Substitutions in a minibinder against a PaaI family thioesterase

The target was a PaaI family thioesterase from Halobacteriales: MPASEELERELQEHGLFHWLDLDIVTVEPGRAVFDLPFDEKFANVSSGTVHGGITATVIDTASGFALRSTFEDPARAALTTTDLNVRYVRPARGDLRVSAEVVRAGSSMGVTECEVTTAHEGEASDASRSSSDERSESDGGERKVVATGGTTYRLFKDGGADGTDGGADGADTDAAADED

The starting design was a 71-residue minibinder: SQRELLRFLIEYWREQLRSAEALEREVAAERAAVGPGDREEAEELREMAEALRRRKRQARAMIRELERELQ

Structure prediction before any mutation:
Amino acid sequence: MPASEELERELQEHGLFHWLDLDIVTVEPGRAVFDLPFDEKFANVSSGTVHGGITATVIDTASGFALRSTFEDPARAALTTTDLNVRYVRPARGDLRVSAEVVRAGSSMGVTECEVTTAHEGEASDASRSSSDERSESDGGERKVVATGGTTYRLFKDGGADGTDGGADGADTDAAADED
Amino acid sequence: SQRELLRFLIEYWREQLRSAEALEREVAAERAAVGPGDREEAEELREMAEALRRRKRQARAMIRELERELQ
């Protein structure tokens, strides 16, 4: 079964990921792009913008998939987040796209970086200023950055106790998911 | 609804906290088992333990803040 199909099924069947309704745009070795279609369930009541906590959650999700896509068996890879950072740049309005890329994939640790964007054009203020310079990507709409971030993970590869990493087997945290 | 959103975020951070606590226990066991000649591994495990302590504090703070908003 292709890795992208296995990951997509996991996204739809996992309890927390299921609630997000993330759409996979791309999953390939070291990179993942998801869309989060806007839903009022994500929004702050007063502002109508997507809650910053949701933005952090999708960064973590896309980063995990980007990193797992570098493994020979992504479906068996287990990750535990050890650090997550988010810098909020603009209000998160409308549909969001998260793009995660692997910065480093070692034997027991992985690092990603992410960008969250929107196609939402805000009222005239931003649209009138989006000249050719900032629109060099004119190929799909003028996406604005709403957040940047990144994650660090402990990796648990599928039973590979040999080599340099002895004892970091997948019997660790994700095998004990009952605690979650 | 706003309550549904907050409950989702609280559960996310509770899962993060549980995962960090479980990994912290595994890291402690690994540190106790590191051989004398494995200095680089010992340092990496020490750094991971410190990152997990910070991660736990972050998760607890987020849970508290979200629970206040839910009130």

The binder's first helix laid Leu5, Phe8 and Leu9 against a largely hydrophobic target patch of Leu16, Trp19, Leu20, Phe42, His51 and Ile54, while its Tyr12 hydrogen-bonded to the target's Asp60. Farther along, binder residues Leu23, Glu30, Met48, Leu52 and Arg55 met the target's strands. All structures and changes in binding described here were predicted, not measured. Each round made substitutions in the baseline, the best binder design up to that point.

Round 1. Glutamate 4 to glutamine, leucine 5 to glutamate and leucine 52 to tyrosine had a strongly negative predicted effect. No reliable pose emerged. Leu5 had nestled against the target's Phe42, His51 and Ile54, where burying a charge would probably be costly, although the other substitutions may have contributed. The baseline stood.

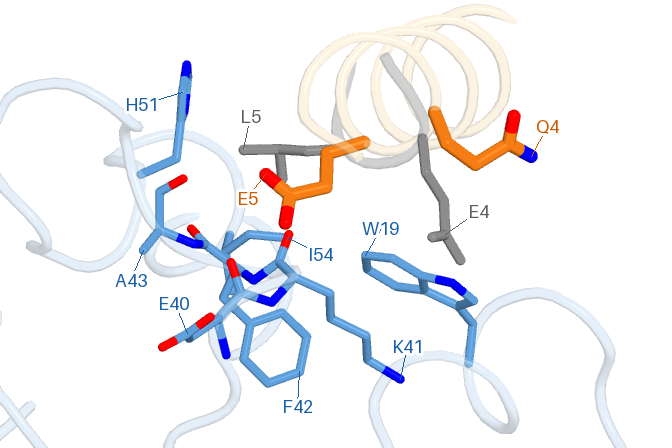
Leucine 5 to glutamate and glutamate 4 to glutamine, overlaid on the earlier pose near target Trp19, Phe42 and Ile54, with old side chains gray, new ones orange and target residues blue. Here and below, any dashes link polar atoms that lie close in one sampled model; the text follows the consensus of the predictions, so the two can differ.

Round 2. With glutamate 44 to aspartate and arginine 55 to tyrosine, the design was expected to be a stronger binder, and it became the baseline. Tyr55 kept the arginine's contacts with the target's Thr81 and Thr82 and added Asp83 and Leu84, plausibly because a flat ring covers a strand well. Elsewhere, binder Trp13 reached target Leu84 and binder Gln16 hydrogen-bonded to target Asp60. Position 44 made no lasting contact in either form, suggesting that the tyrosine mattered more.

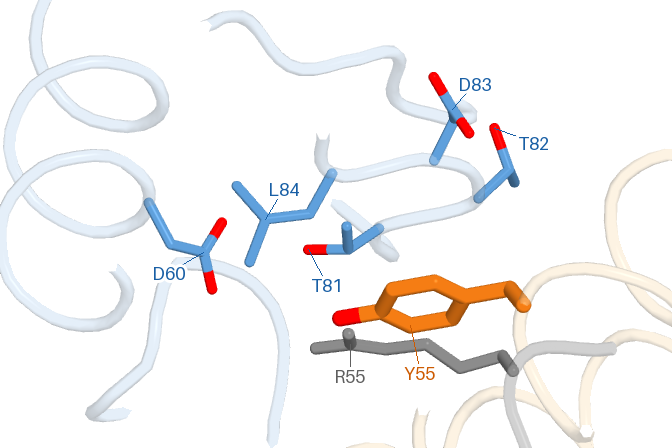
Arginine 55 to tyrosine beside target Thr81, Thr82, Asp83 and Leu84.

Round 3. Serine 1 to glycine and glutamine 2 to tyrosine left predicted binding essentially unchanged, and neither was kept. Position 1 still only grazed the target's Lys41. Tyr2 added the target's Asn44 and His51 to the existing Val45 contact, without evident benefit.

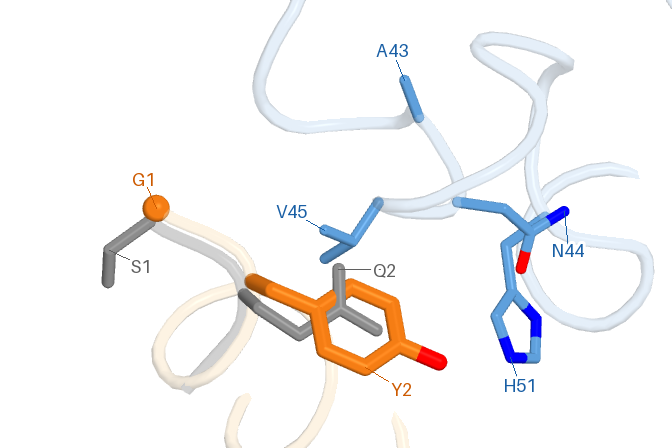
Glutamine 2 to tyrosine and serine 1 to glycine near target Asn44, Val45 and His51.

Round 4. The predicted effect of glutamine 2 to tyrosine with glutamate 26 to glutamine was neutral. Tyr2 spread over the target's Phe42, Ala43, Asn44 and His51, while Gln26 traded a like-charge encounter with target Asp162 for contact with Phe156. The pose shifted, however, and binder Phe8 left target Leu20 and Ile54, perhaps cancelling the gains. The baseline remained.

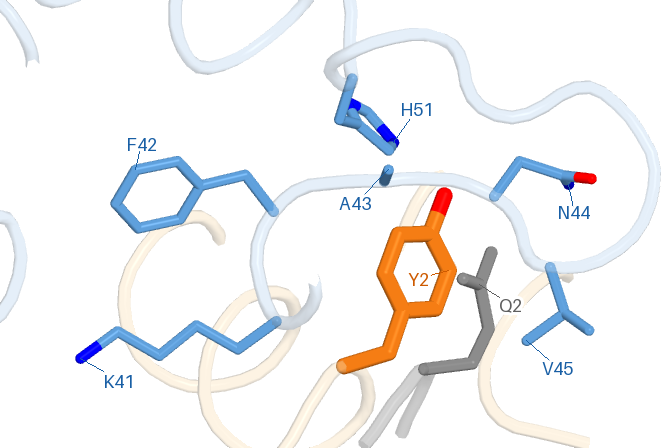
Glutamine 2 to tyrosine beside target Phe42, Ala43, Asn44 and His51.

Round 5. Tyrosine 12 to leucine, serine 19 to leucine and tyrosine 55 to threonine gave a design expected to bind far more weakly, which was discarded. It had no dependable pose. The rings that had covered the target's Thr57, Asp60 and strand residues were removed together, a plausible cause, though no substitution could be singled out.

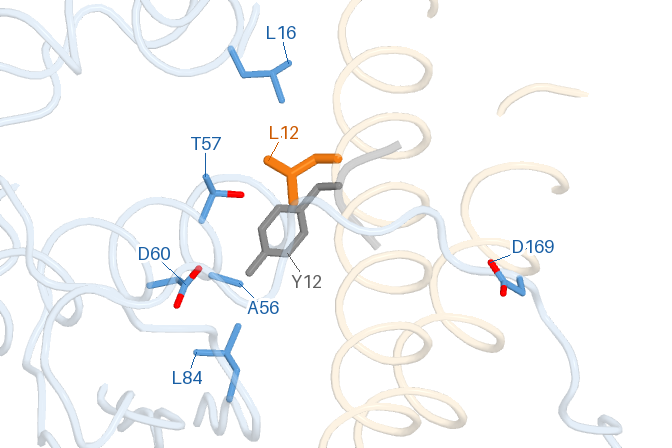
Tyrosine 12 to leucine near target Thr57 and Asp60.

Round 6. For serine 19 to valine and glutamate 30 to aspartate, the predicted effect was strongly negative, and the baseline held. The shorter Asp30 lost the salt bridge to the target's Arg154, and the pose moved, separating binder Met48 from target Met109. Val19 only brushed target Thr80, but its branched side chain may also have suited the helix poorly.

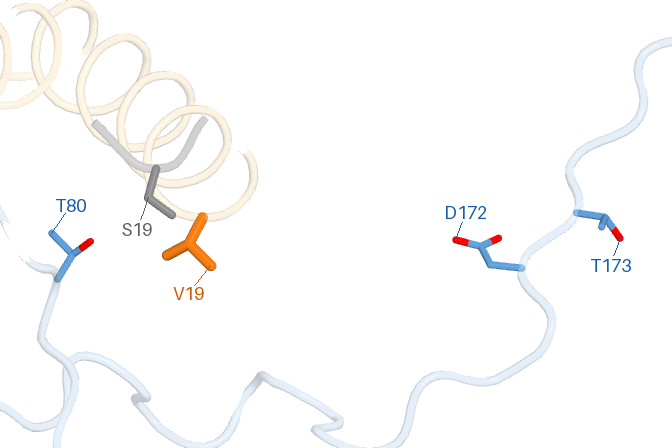
Serine 19 to valine near target Thr80.

Round 7. Tyrosine 12 to tryptophan, arginine 18 to alanine and glutamate 47 to isoleucine made little predicted difference and were not retained. Trp12 kept the target's Thr57 and Asp60 and reached Leu16 and Leu84, but the hydrogen bonds from binder positions 12 and 16 to Asp60 disappeared. Broader packing may have balanced lost polar bonds. Positions 18 and 47 stayed clear of the target.

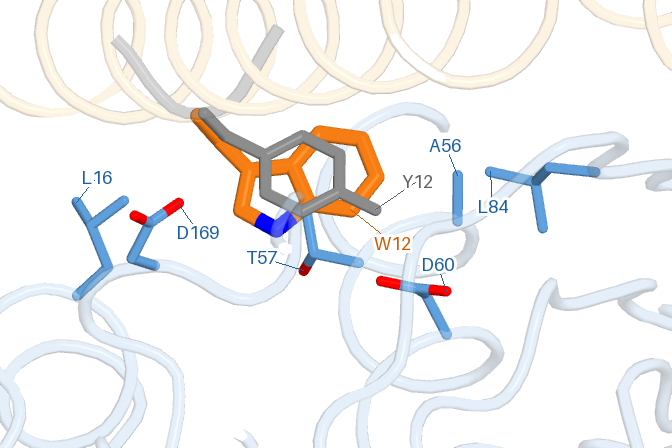
Tyrosine 12 to tryptophan among target Leu16, Thr57, Asp60 and Leu84.

Round 8. A weaker binder was expected from tyrosine 12 to tryptophan with tyrosine 55 to arginine, so the baseline stayed. Trp12 again met the target's Leu16, Thr57 and Asp60. Arg55 gave up target Asp83 and Leu84, and binder Trp13 also left Leu84. Since Trp12 had been tolerated in round 7, losing Tyr55 was the likelier cause.

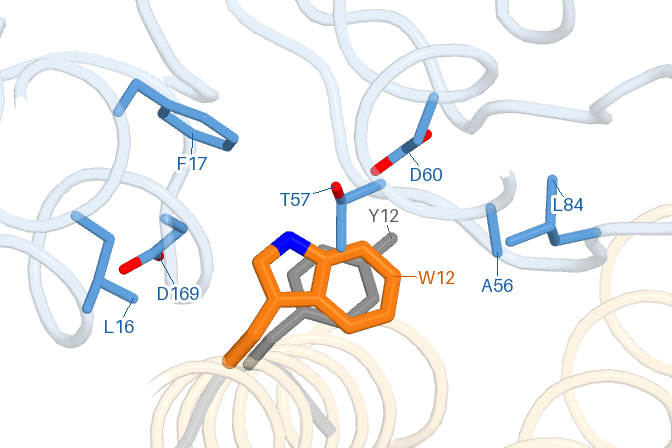
Tyrosine 12 to tryptophan near target Leu16, Thr57 and Asp60.

Round 9. Glutamine 2 to arginine and leucine 66 to glutamine had no appreciable predicted effect and were set aside. Arg2 let go of the target's Val45, and Gln66 lost a glancing contact with its His51. These peripheral contacts apparently contributed little.

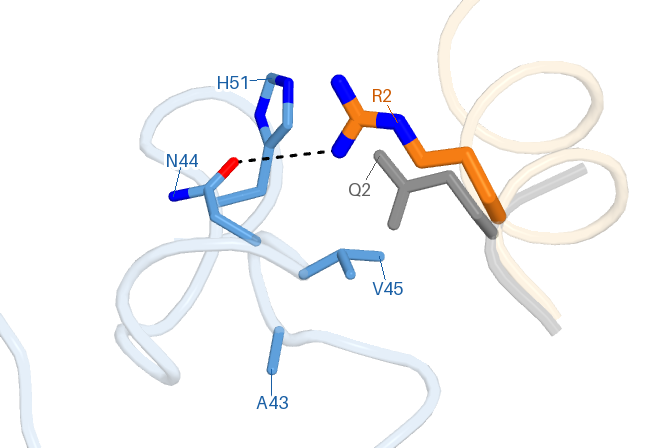
Glutamine 2 to arginine near target Val45 and His51.

Round 10. After glutamate 15 to lysine and tyrosine 55 to glutamate, a much weaker binder was expected, and the pair was dropped. No trustworthy pose was found. Glu15 had only skimmed the target's acidic tail. Glu55 replaced a well-packed ring with a negative charge where the target presented Asp83, making it the more likely culprit.

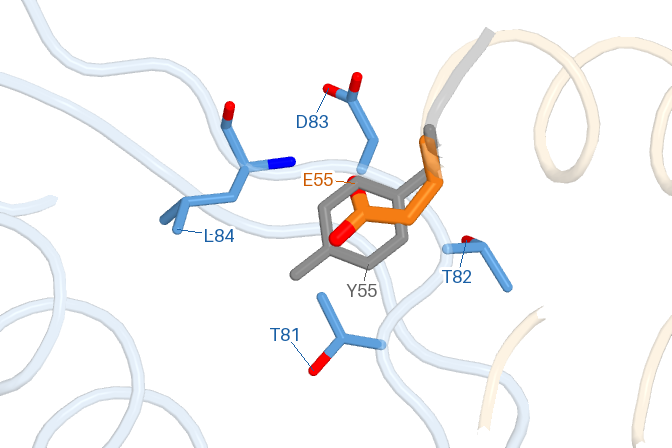
Tyrosine 55 to glutamate, overlaid on the earlier pose beside target Thr81, Thr82, Asp83 and Leu84.

Round 11. Phenylalanine 8 to leucine, serine 19 to asparagine and glutamate 69 to isoleucine were strongly negative in their predicted effect, and none was kept. Leu8 held the target's Leu16 and Trp19 but lost Leu20, Ile54 and Thr57. In a shifted pose, Ile69 met target His51 while binder Leu5 and Leu9 left it. Asn19 barely reached target Thr80, though asparagine tends to destabilize helices. The responsible substitution remained unclear.

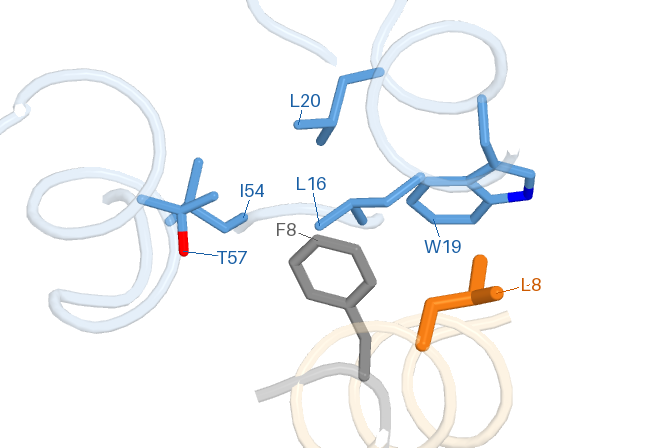
Phenylalanine 8 to leucine among target Leu16, Trp19, Leu20, Ile54 and Thr57.

Round 12. The design carrying arginine 7 to tyrosine, phenylalanine 8 to isoleucine and glutamine 16 to arginine was expected to bind much more weakly, leaving the baseline in place. Position 7 stayed off the target, and Arg16 formed a salt bridge with target Asp60. The pose shifted, and Ile8 retained only target Trp19, suggesting that its branched shape fitted the hydrophobic patch poorly.

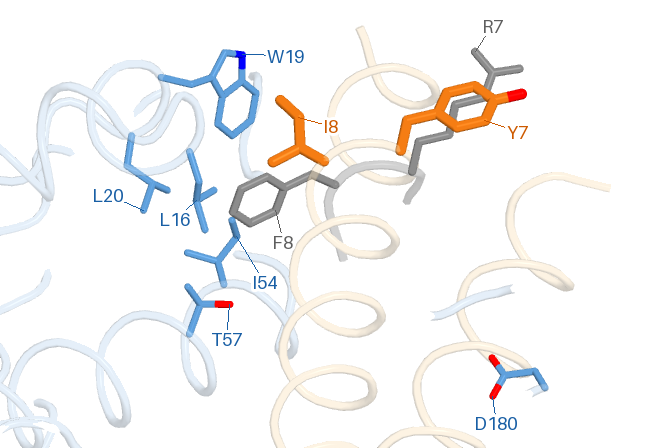
Phenylalanine 8 to isoleucine and arginine 7 to tyrosine near target Leu16, Trp19 and Ile54.

Round 13. Glutamine 2 to tyrosine, phenylalanine 8 to leucine and tyrosine 12 to tryptophan had a positive predicted effect, and this design became the baseline. The pose adjusted, with Tyr2 on the target's Phe42, Ala43, Asn44 and His51, Leu8 on Leu16 and Trp19, and Trp12 on Leu16, Thr57 and Asp60. Binder Leu5 also gained target Trp19. None of these substitutions had improved a design in earlier company, so they may have cooperated, the smaller Leu8 accommodating the larger Trp12 one helical turn away.

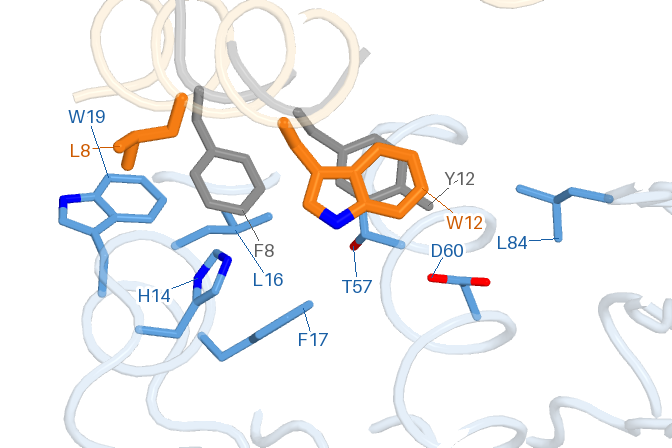
Tyrosine 12 to tryptophan and phenylalanine 8 to leucine against target Leu16, Trp19, Thr57 and Asp60.

Round 14. The predicted effect was negative for glutamate 15 to glycine, tyrosine 55 to arginine and leucine 66 to proline, which were not adopted. Arg55 gained a salt bridge with the target's Asp60 but lost Thr82 and Leu84. Positions 15 and 66 lost only faint contacts, yet glycine and proline both disfavor helices and may have shared the blame.

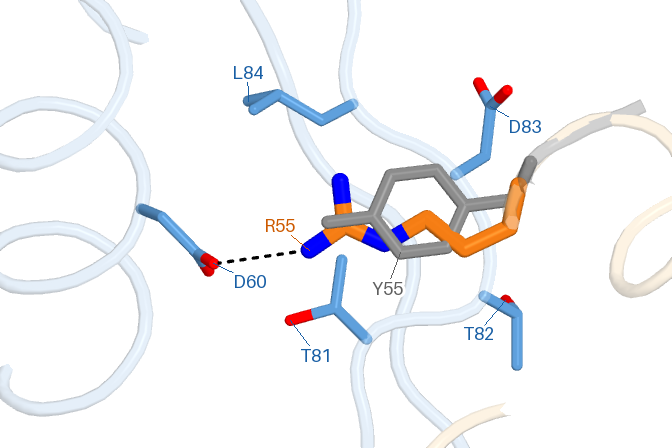
Tyrosine 55 to arginine near target Asp60, Thr81, Thr82 and Leu84.

Round 15. With tyrosine 2 to leucine and alanine 22 to tryptophan, predicted binding hardly moved, and the baseline was retained. In a shifted pose, Leu2 exchanged the ring's packing for a backbone hydrogen bond with the target's Lys41, while Trp22 reached target Phe156 and Ala177. Gains and losses may have evened out.

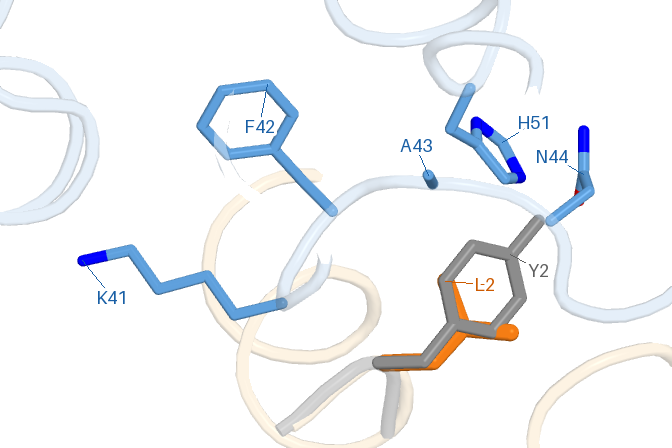
Tyrosine 2 to leucine near target Lys41, Phe42, Asn44 and His51.

Round 16. Glutamate 4 to aspartate, glutamine 16 to asparagine and leucine 23 to isoleucine yielded a far weaker expected binder and were rejected. Asp4 lost the hydrogen bond to the target's Trp19, Asn16 fell out of contact, and Ile23 swapped target Arg154 for Phe156. The pose moved, drawing binder Tyr55 off target Leu84. Reduced reach and poorer helix formation were both plausible causes.

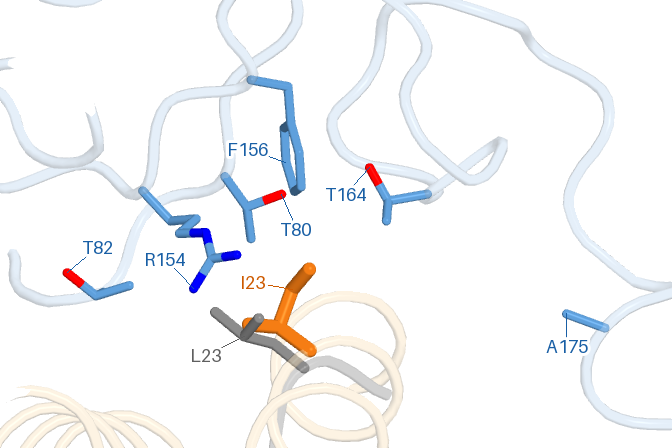
Leucine 23 to isoleucine near target Thr80, Arg154 and Phe156.

Round 17. Glutamine 16 to glutamate and alanine 22 to glutamine were neutral in predicted effect and were not carried forward. Glu16 hydrogen-bonded to the target's Thr81 but sat near its Asp60, where repulsion may have offset the gain. Gln22 touched Ala168 in the target's tail.

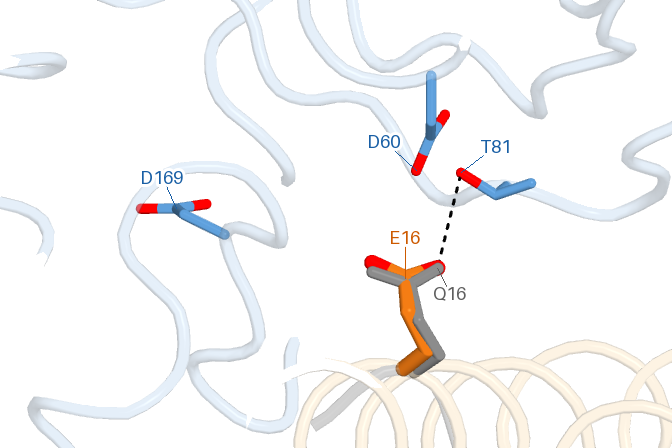
Glutamine 16 to glutamate near target Asp60 and Thr81.

The best design came from round 13 and combined Tyr2, Leu8 and Trp12 with Asp44 and Tyr55 from round 2. It had a confidently modelled interface and was expected to be a much stronger binder than the starting design.

Its sequence was: SYRELLRLLIEWWREQLRSAEALEREVAAERAAVGPGDREEAEDLREMAEALRRYKRQARAMIRELERELQ

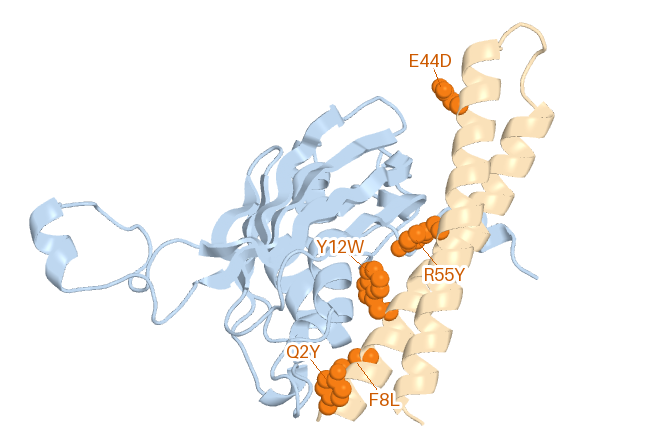
The final complex, with the target pale blue, the binder pale orange and the substituted side chains as orange spheres.

Overall, the predictions favored hydrophobic side chains at binder positions 5, 8 and 9, against the target's Leu16, Trp19, Phe42 and His51, and an aromatic ring at 12, over its Thr57 and Asp60. Leucine at 8 was favored only alongside Trp12 and Tyr2. On the target's strands, they favored Tyr55 reaching Leu84, supported by binder Leu23, Met48 and Leu52. Full-length glutamates at 4 and 30 preserved bonds to the target's Trp19 and Arg154, whereas position 2 tolerated varied side chains. Although substitutions were always tested in groups, the predictions argued against a charge at 5 or 55, isoleucine at 8, shortening those glutamates and replacing Ser19. New salt bridges to the target's Asp60 did not rescue designs that had given up packing.